User: The target is antibiotic biosynthesis monooxygenase from an unclassified Limnohabitans.

Target sequence: MTQQAHLRPAIPVFVVLAEFVVKEGMLEVFLAHAFDDAQSSLAKEPGCLQFDVLRSSDHPNGVLFYEVYQSRQAFEEHLKTPHVDKFRAILSEHVQVERPVRTLQRLSPVPT

Starting nanobody, numbered sequentially: QVQLQESGGGLVQPGGSLRLSCAASGSISSLLLIGWYRQVPGKERELVATISDEGNTDFADSARGRFTISRGNAKNTVYLQMNNLKPEDTAVYYCWSVPQDGPYSGTWGQGTQVTVSS

The predicted pose of the binder on its target:
Amino acid sequence: MTQQAHLRPAIPVFVVLAEFVVKEGMLEVFLAHAFDDAQSSLAKEPGCLQFDVLRSSDHPNGVLFYEVYQSRQAFEEHLKTPHVDKFRAILSEHVQVERPVRTLQRLSPVPT
Amino acid sequence: QVQLQESGGGLVQPGGSLRLSCAASGSISSLLLIGWYRQVPGKERELVATISDEGNTDFADSARGRFTISRGNAKNTVYLQMNNLKPEDTAVYYCWSVPQDGPYSGTWGQGTQVTVSS
């Protein structure tokens, strides 16, 4: 019997892709709020492992959050935080479209 | 846009019980989280309880052990059962929800007054 190299079982990470189309002229202010949400999440939420704020190369007002949580439950805790409430409060003024979020399981890299 | 309508608030004596209802205009099975916040005049809203689409519940420390939260998917309604009420539970109670496919776009109800007083 040969031992095969496999992906080691790891604590599953819960990945969220959140995408916004920001209103014309509102991108700079939106990004300031997005950075605050990302920084607060990393600093205050033990279950938030990564929070990247990305600009779309294909859409001038497109912004994507690449979010990584220890679990779906950790993402649910994120949504209940005061810093997310603060971010949520500015969406109607700054965001034209919030696209359907995608949730994913990250297969690589394996968490350490 | 899901709309939320609260009911079941009112005046109750200390130690009493109330059951709040939050009726949604759409299917609650499409919501990632739904739950309750409360607000005392002059203070920020505070979380009371939430229930996820998978049935996981969460409670503020002030509510744990006295309140329960449940959902009736067939009625598109979420319930907050409040037992052993205290004067400090007096507040406007707001239903709150976030959809699964747009979790950064939350929705608030109009609120229902709960008053715990003799």

Expert: All structures and changes in binding here are computed, not measured.

User: The binder's Leu33, in CDR1, rests against target Glu76, Leu79 and Lys80, and Thr50, in CDR2, hydrogen-bonds to Lys80. Is the L33Y/T50Q variant predicted to bind more strongly?

Expert: No, it appears to bind far more weakly, with no reliable pose. Both larger side chains may crowd the target helix. The starting design remains the reference.

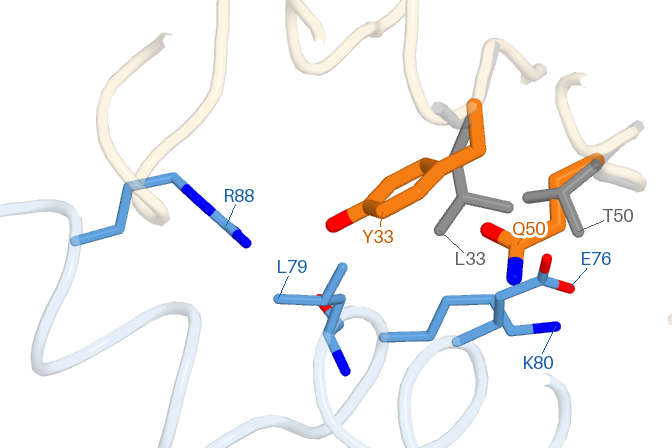
L33Y/T50Q overlaid on the reference pose near Glu76, Leu79 and Lys80, with old side chains gray, new ones orange and target residues blue. In every panel, a dashed line is a polar contact in that particular model; some don't hold up in repeat predictions, and the text doesn't count them.

User: Asp58, in CDR2, forms a salt bridge with target Lys80 but lies near Glu77, while Gly106, in CDR3, grazes Arg88. Will the target be bound less tightly after D58Q/G106W?

Expert: Yes, far less tightly in the prediction, and the pose is uncertain. Glutamine gives up the charge pairing, and tryptophan may not fit where glycine sits.

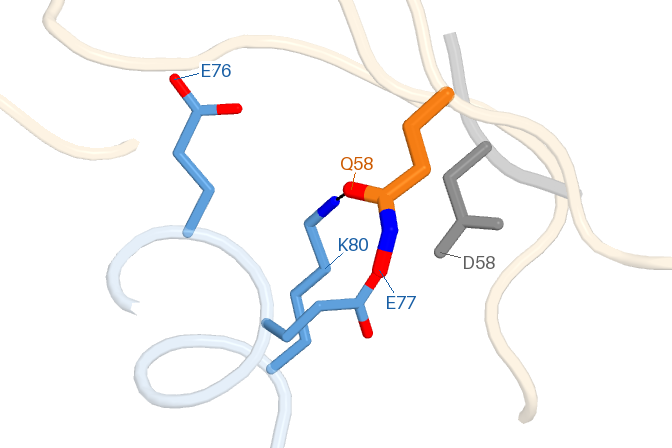
D58Q beside target Glu77 and Lys80.

User: Leu32, in CDR1, leans on target Phe75. Asp101, in CDR3, touches Pro100 and makes a backbone hydrogen bond with Val101. With L32Q/D101L, is predicted binding tightened or loosened?

Expert: Loosened, by the look of it, with no dependable pose. Polar glutamine may be a poor partner for Phe75, though either edit could be responsible.

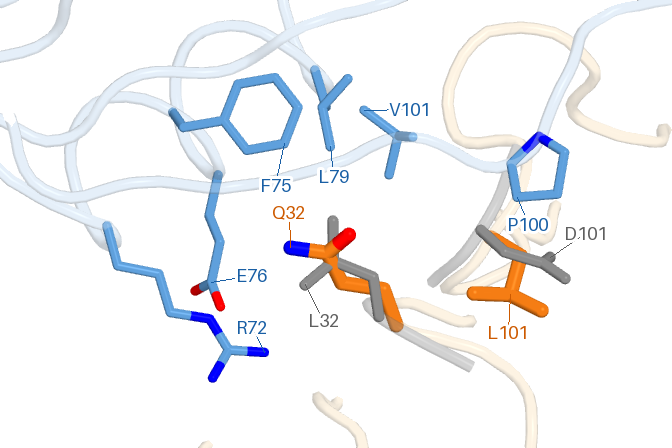
L32Q/D101L near target Phe75, Pro100 and Val101.

User: Tyr104, in CDR3, fills a target pocket lined by Ala18, Phe20, Phe65, Val84 and Phe87, hydrogen-bonding to Glu67 and His78. Is predicted binding enhanced by L33Y/Y104F, which also replaces the leucine against Leu79?

Expert: No, greatly diminished, and no pose is trustworthy. Phenylalanine lacks the hydroxyl for those bonds, but L33Y, now in another unsettled design, is also suspect.

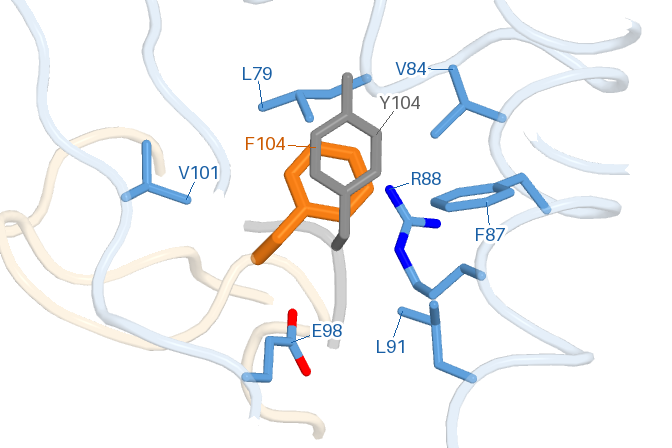
Y104F among target Val84, Phe87 and Leu91.

User: In CDR3, Gln100 brushes target Val101, and Gly106 brushes Arg88. Is the Q100R/G106S variant predicted to bind more strongly?

Expert: Yes, it appears to bind more strongly, and it becomes the reference. Arg100 still only brushes Val101, while Ser106 settles against Arg88. That added contact may help, although the edits are not separated.

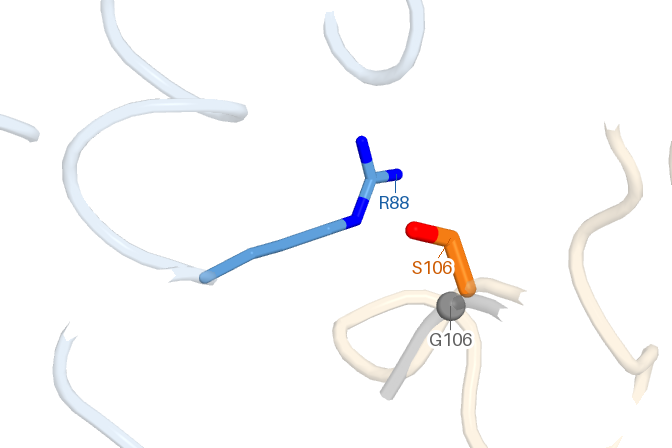
G106S beside target Arg88.

User: Asp58 pairs with target Lys80, and Asp101 meets Pro100 and Val101. Will the target be bound less tightly after D58N/D101S?

Expert: Yes, less tightly, as modelled. Asn58 hydrogen-bonds to Glu77 but loses the salt bridge, and Ser101 keeps only the backbone bond. The charge pair may be worth more than relief from Glu77's repulsion.

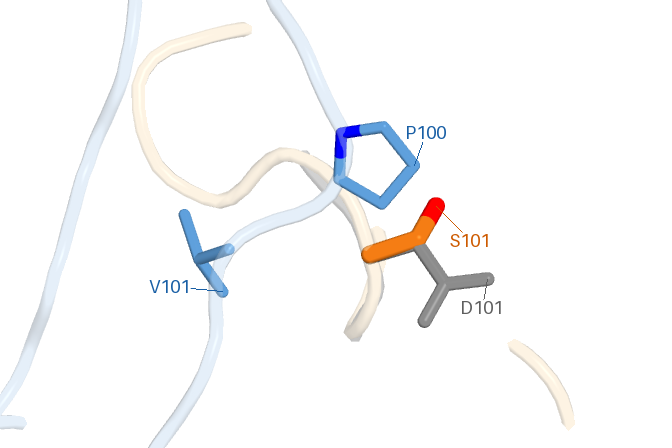
D101S beside target Pro100 and Val101.

User: Leu32 contacts target Phe75, and Ser105, in CDR3, hydrogen-bonds to Glu98. With L32S/S105N, is predicted binding tightened or loosened?

Expert: Loosened, it seems. Ser32 leaves Phe75 and only skims Glu76 and Leu79, while Asn105 bonds to Glu98 through backbone. The binder's Leu47 and Thr50 also lose interactions with Lys80, suggesting a weaker grip along the helix.

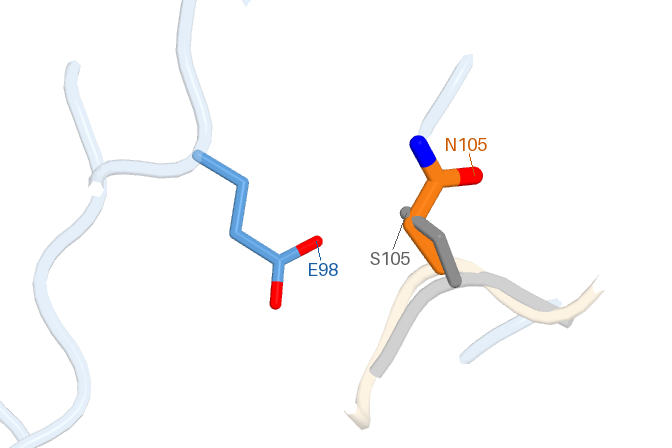
S105N beside target Glu98.

User: Glu54, in CDR2, forms a salt bridge with target Arg72, and Tyr104 occupies the pocket. Is predicted binding enhanced by E54Q/Y104I?

Expert: No, sharply diminished, with no credible pose. Losing a charge pair along with the aromatic ring and its hydroxyl probably removes too much anchoring.

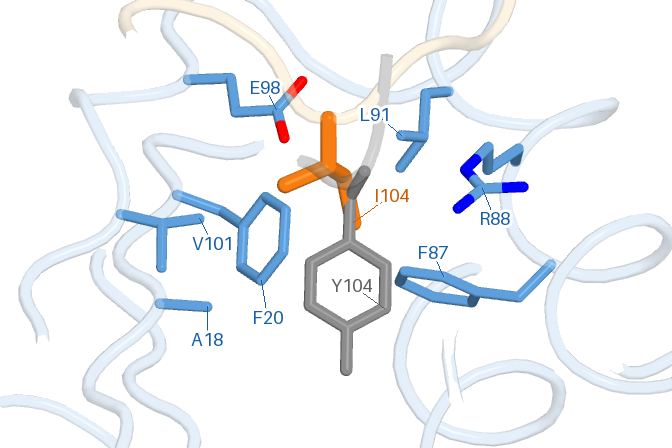
Y104I among target Ala18, Phe20 and Phe87.

User: Asp53, in CDR2, pairs with target Arg72 near Glu76. Pro103, in CDR3, nestles against Phe75, Leu79 and Val101, with a backbone bond to Arg88. Is D53E/P103R predicted to bind more strongly?

Expert: No, it appears to bind more weakly. Glu53 keeps the salt bridge, but Arg103 moves to Glu98, Arg99 and Pro100, and the binder's Glu54 nears Glu76. Leaving the hydrophobic patch is a likely cost.

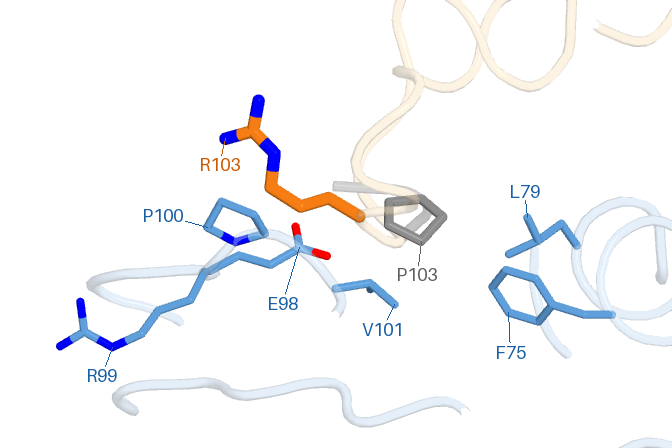
P103R near target Phe75, Leu79, Glu98 and Arg99.

User: Thr50 bonds to target Lys80, and Glu54 pairs with Arg72. Will the target be bound less tightly after T50Q/E54A?

Expert: Yes, much less tightly by prediction, with no convincing pose. Alanine cannot form the salt bridge, and glutamine may again be too long beside Lys80.

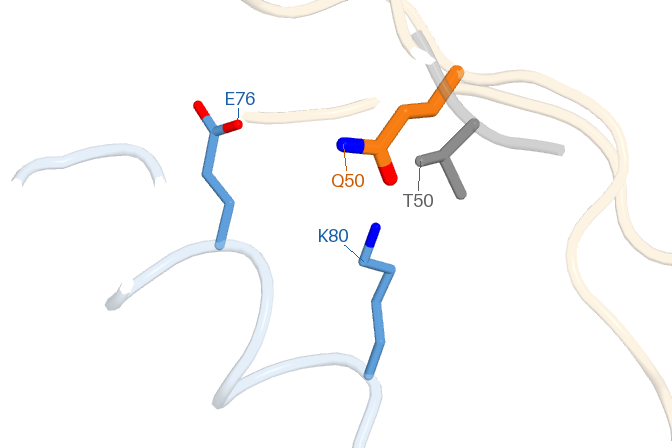
T50Q near target Glu76 and Lys80.

User: Asp53 pairs with target Arg72, and Ser106 lies against Arg88. With D53E/S106T, is predicted binding tightened or loosened?

Expert: Greatly loosened, by the look of it. Glu53 and Thr106 keep those same interactions, so the contacts do not explain the drop.

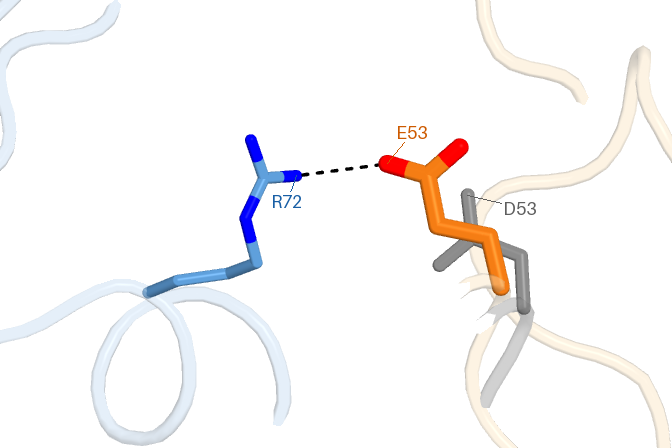
D53E beside target Arg72.

User: Pro103 covers target Phe75, Leu79 and Val101, and Tyr104 bonds to Glu67 and His78. Is predicted binding enhanced by P103V/Y104F?

Expert: No, diminished. Phe104 stays in the pocket and reaches Leu91 but loses both those bonds. Val103 loses Phe75, and the binder's Asp101 loses its backbone bond. Hydrophobic bulk alone seems insufficient here.

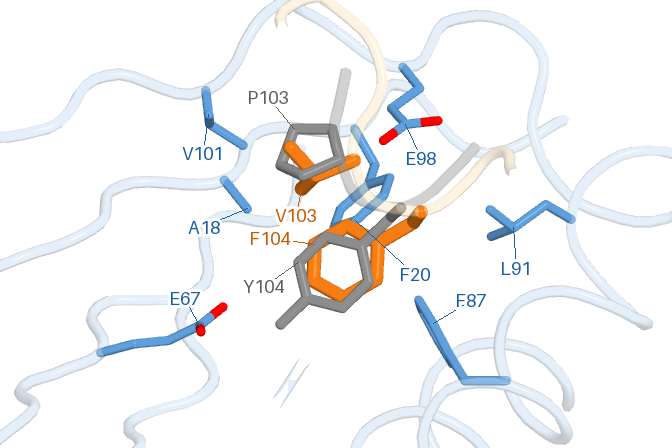
P103V/Y104F near target Phe20, Glu67, Phe87 and Val101.

User: Leu32 touches target Phe75, and Tyr104 sits among the pocket's aromatic rings. Is the L32I/Y104D variant predicted to bind more strongly?

Expert: No, it appears to bind more weakly, and in a different pose. Ile32 meets Val97 and Arg99, while Asp104 bonds to His59 near the like-charged Glu19. A largely hydrophobic pocket containing Glu67 probably rejects a carboxylate.

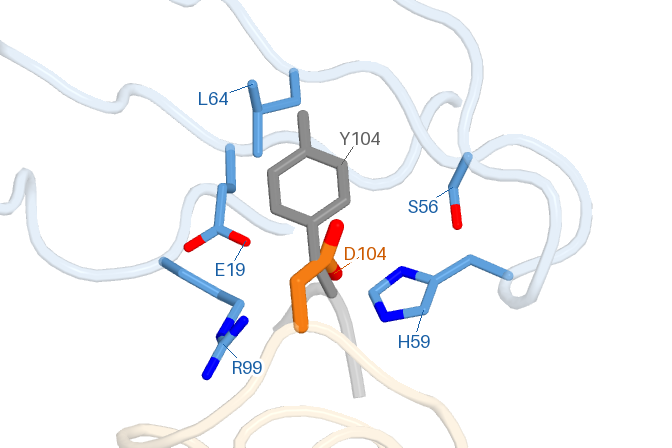
Y104D near target Glu19 and His59, with the reference binder overlaid on the variant's pose.

User: Ser52, in CDR2, grazes target Glu76, and Pro103 sits on the Phe75 patch. Will the target be bound less tightly after S52A/P103L?

Expert: Yes, less tightly in the model. Ala52 still grazes Glu76. Leu103 keeps the patch, but its backbone bond switches from Arg88 to Glu98. The binder's Leu33 loses Lys80, and its Glu54 approaches Glu76. Proline's rigid ring may position the loop better.

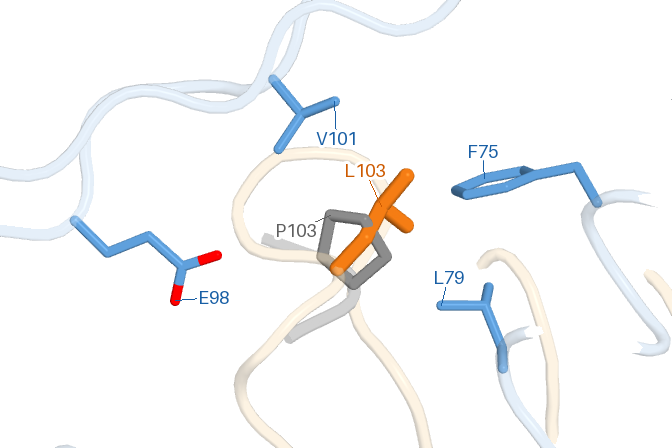
P103L against target Phe75, Leu79 and Val101.

User: Thr57, in CDR2, has no steady target contact, and Gly102, in CDR3, skims Glu98. With T57L/G102A, is predicted binding tightened or loosened?

Expert: Tightened, by the look of it, and this design becomes the reference. Neither residue gains a contact, and the binder's Leu47 loses Lys80, so contacts do not explain it. Alanine might stiffen the loop.

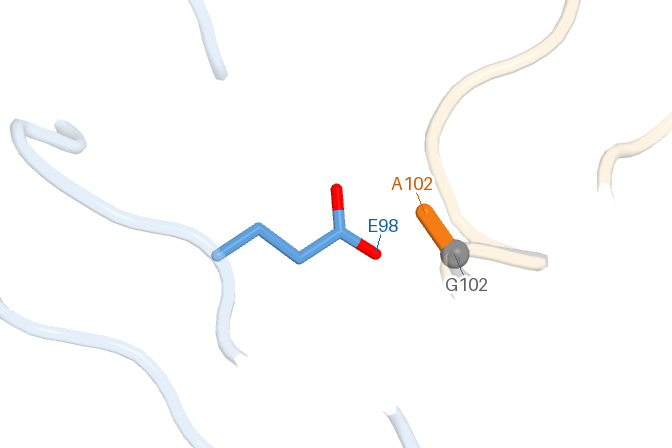
G102A beside target Glu98.

User: Pro103 fits against target Phe75, Leu79 and Val101, and Ser106 against Arg88. Is predicted binding enhanced by P103F/S106A?

Expert: No, greatly diminished. Phe103 keeps those contacts and adds Val16 and Thr103, Ala106 still meets Arg88, and the binder's Leu47 regains Lys80. The extra contact may not repay the loss of proline's backbone constraint.

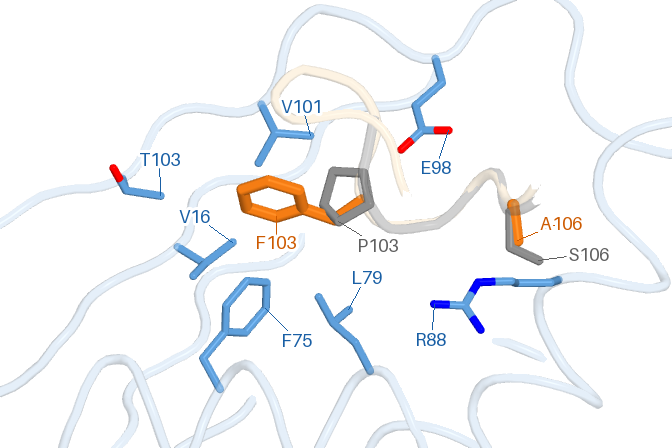
P103F/S106A near target Val16, Phe75, Arg88 and Thr103.

User: Leu57 makes no lasting target contact, while Pro103 holds the hydrophobic patch. Is the L57T/P103F variant predicted to bind more strongly?

Expert: No, it appears to bind far more weakly. Thr57 stays clear of the target, and Phe103 again covers the patch and reaches Thr103. P103F is shared by both of these large losses, making it the likelier cause, though reverting position 57 may contribute.

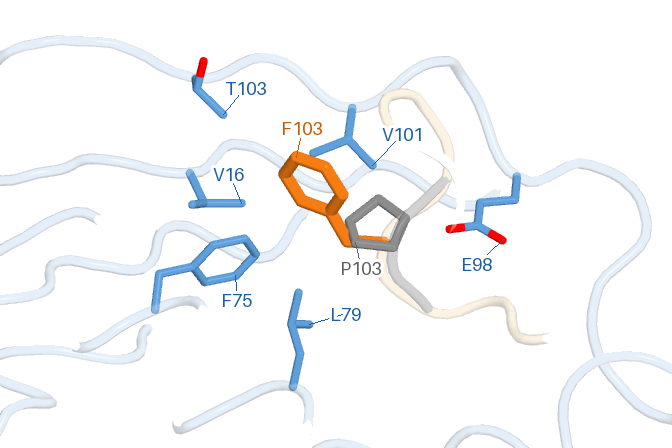
P103F near target Phe75, Leu79, Val101 and Thr103.

User: Asp101 now makes just its backbone bond to target Val101, and Ser105 bonds to Glu98. Will the target be bound less tightly after D101L/S105N?

Expert: No, about equally tightly in the prediction, so the reference stays. Leu101 keeps the backbone bond and touches Pro100, while Asn105 only grazes Arg88 and Glu98. Unless the edits offset each other, both seem tolerated, which points to Leu32 in the earlier L32Q/D101L and L32S/S105N losses.

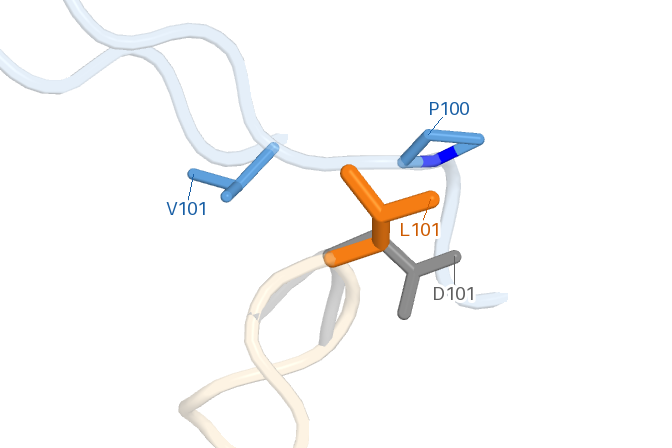
D101L beside target Pro100 and Val101.

User: Leu33 lies against target Glu76, Leu79 and Lys80, and Ser52 brushes Glu76. With L33K/S52R, is predicted binding tightened or loosened?

Expert: Greatly loosened, it seems, with no reliable pose. Despite the nearby Glu76, long positive side chains may crowd the helix and repel Arg72 and Lys80.

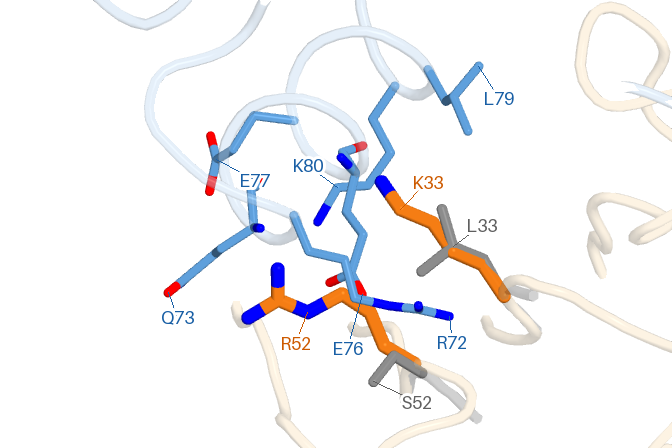
L33K/S52R overlaid on the reference pose near target Arg72, Glu76, Leu79 and Lys80.

User: Which design is best overall?

Expert: The one carrying Q100R/G106S and T57L/G102A. It is predicted to bind far better than the start, with a confidently modelled interface, even though its Arg100 lies near the target's like-charged Arg72.

Final sequence: QVQLQESGGGLVQPGGSLRLSCAASGSISSLLLIGWYRQVPGKERELVATISDEGNLDFADSARGRFTISRGNAKNTVYLQMNNLKPEDTAVYYCWSVPRDAPYSSTWGQGTQVTVSS

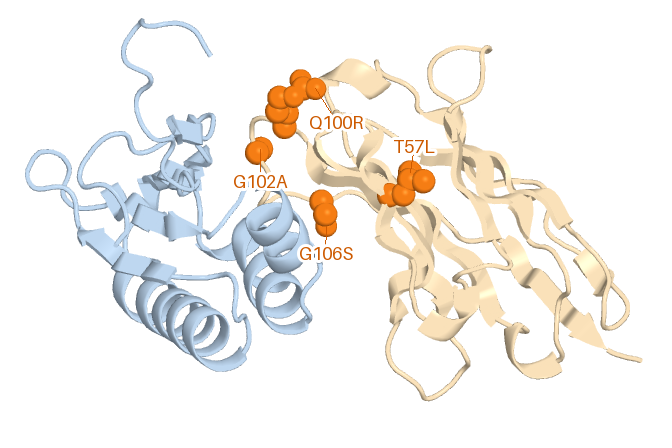
The final complex, with the target pale blue, the binder pale orange and the side chains that differ from the start as orange spheres.

User: What does this target want from a binder?

Expert: The predictions favor tyrosine at binder position 104, with its ring in the pocket around target Phe20, Phe65 and Phe87 and its hydroxyl available to Glu67 and His78. Beside it they favor a compact, rigid proline at 103, against Phe75, Leu79 and Val101.

Along the target helix, they favor leucines at binder positions 32 and 33, acidic Asp53 and Glu54 facing Arg72, and small, polar Thr50 with acidic Asp58 facing Lys80. The gains come with Arg100 and Ser106 together, then Leu57 and Ala102 together, while positions 101 and 105 look more forgiving.

They disfavor bulky or charged replacements at 33 and 103, polar ones at 32, longer side chains at 50 and 53, and removing the charges at 54 and 58 or the tyrosine at 104. Since every edit comes paired with another, these single-position preferences remain inferences.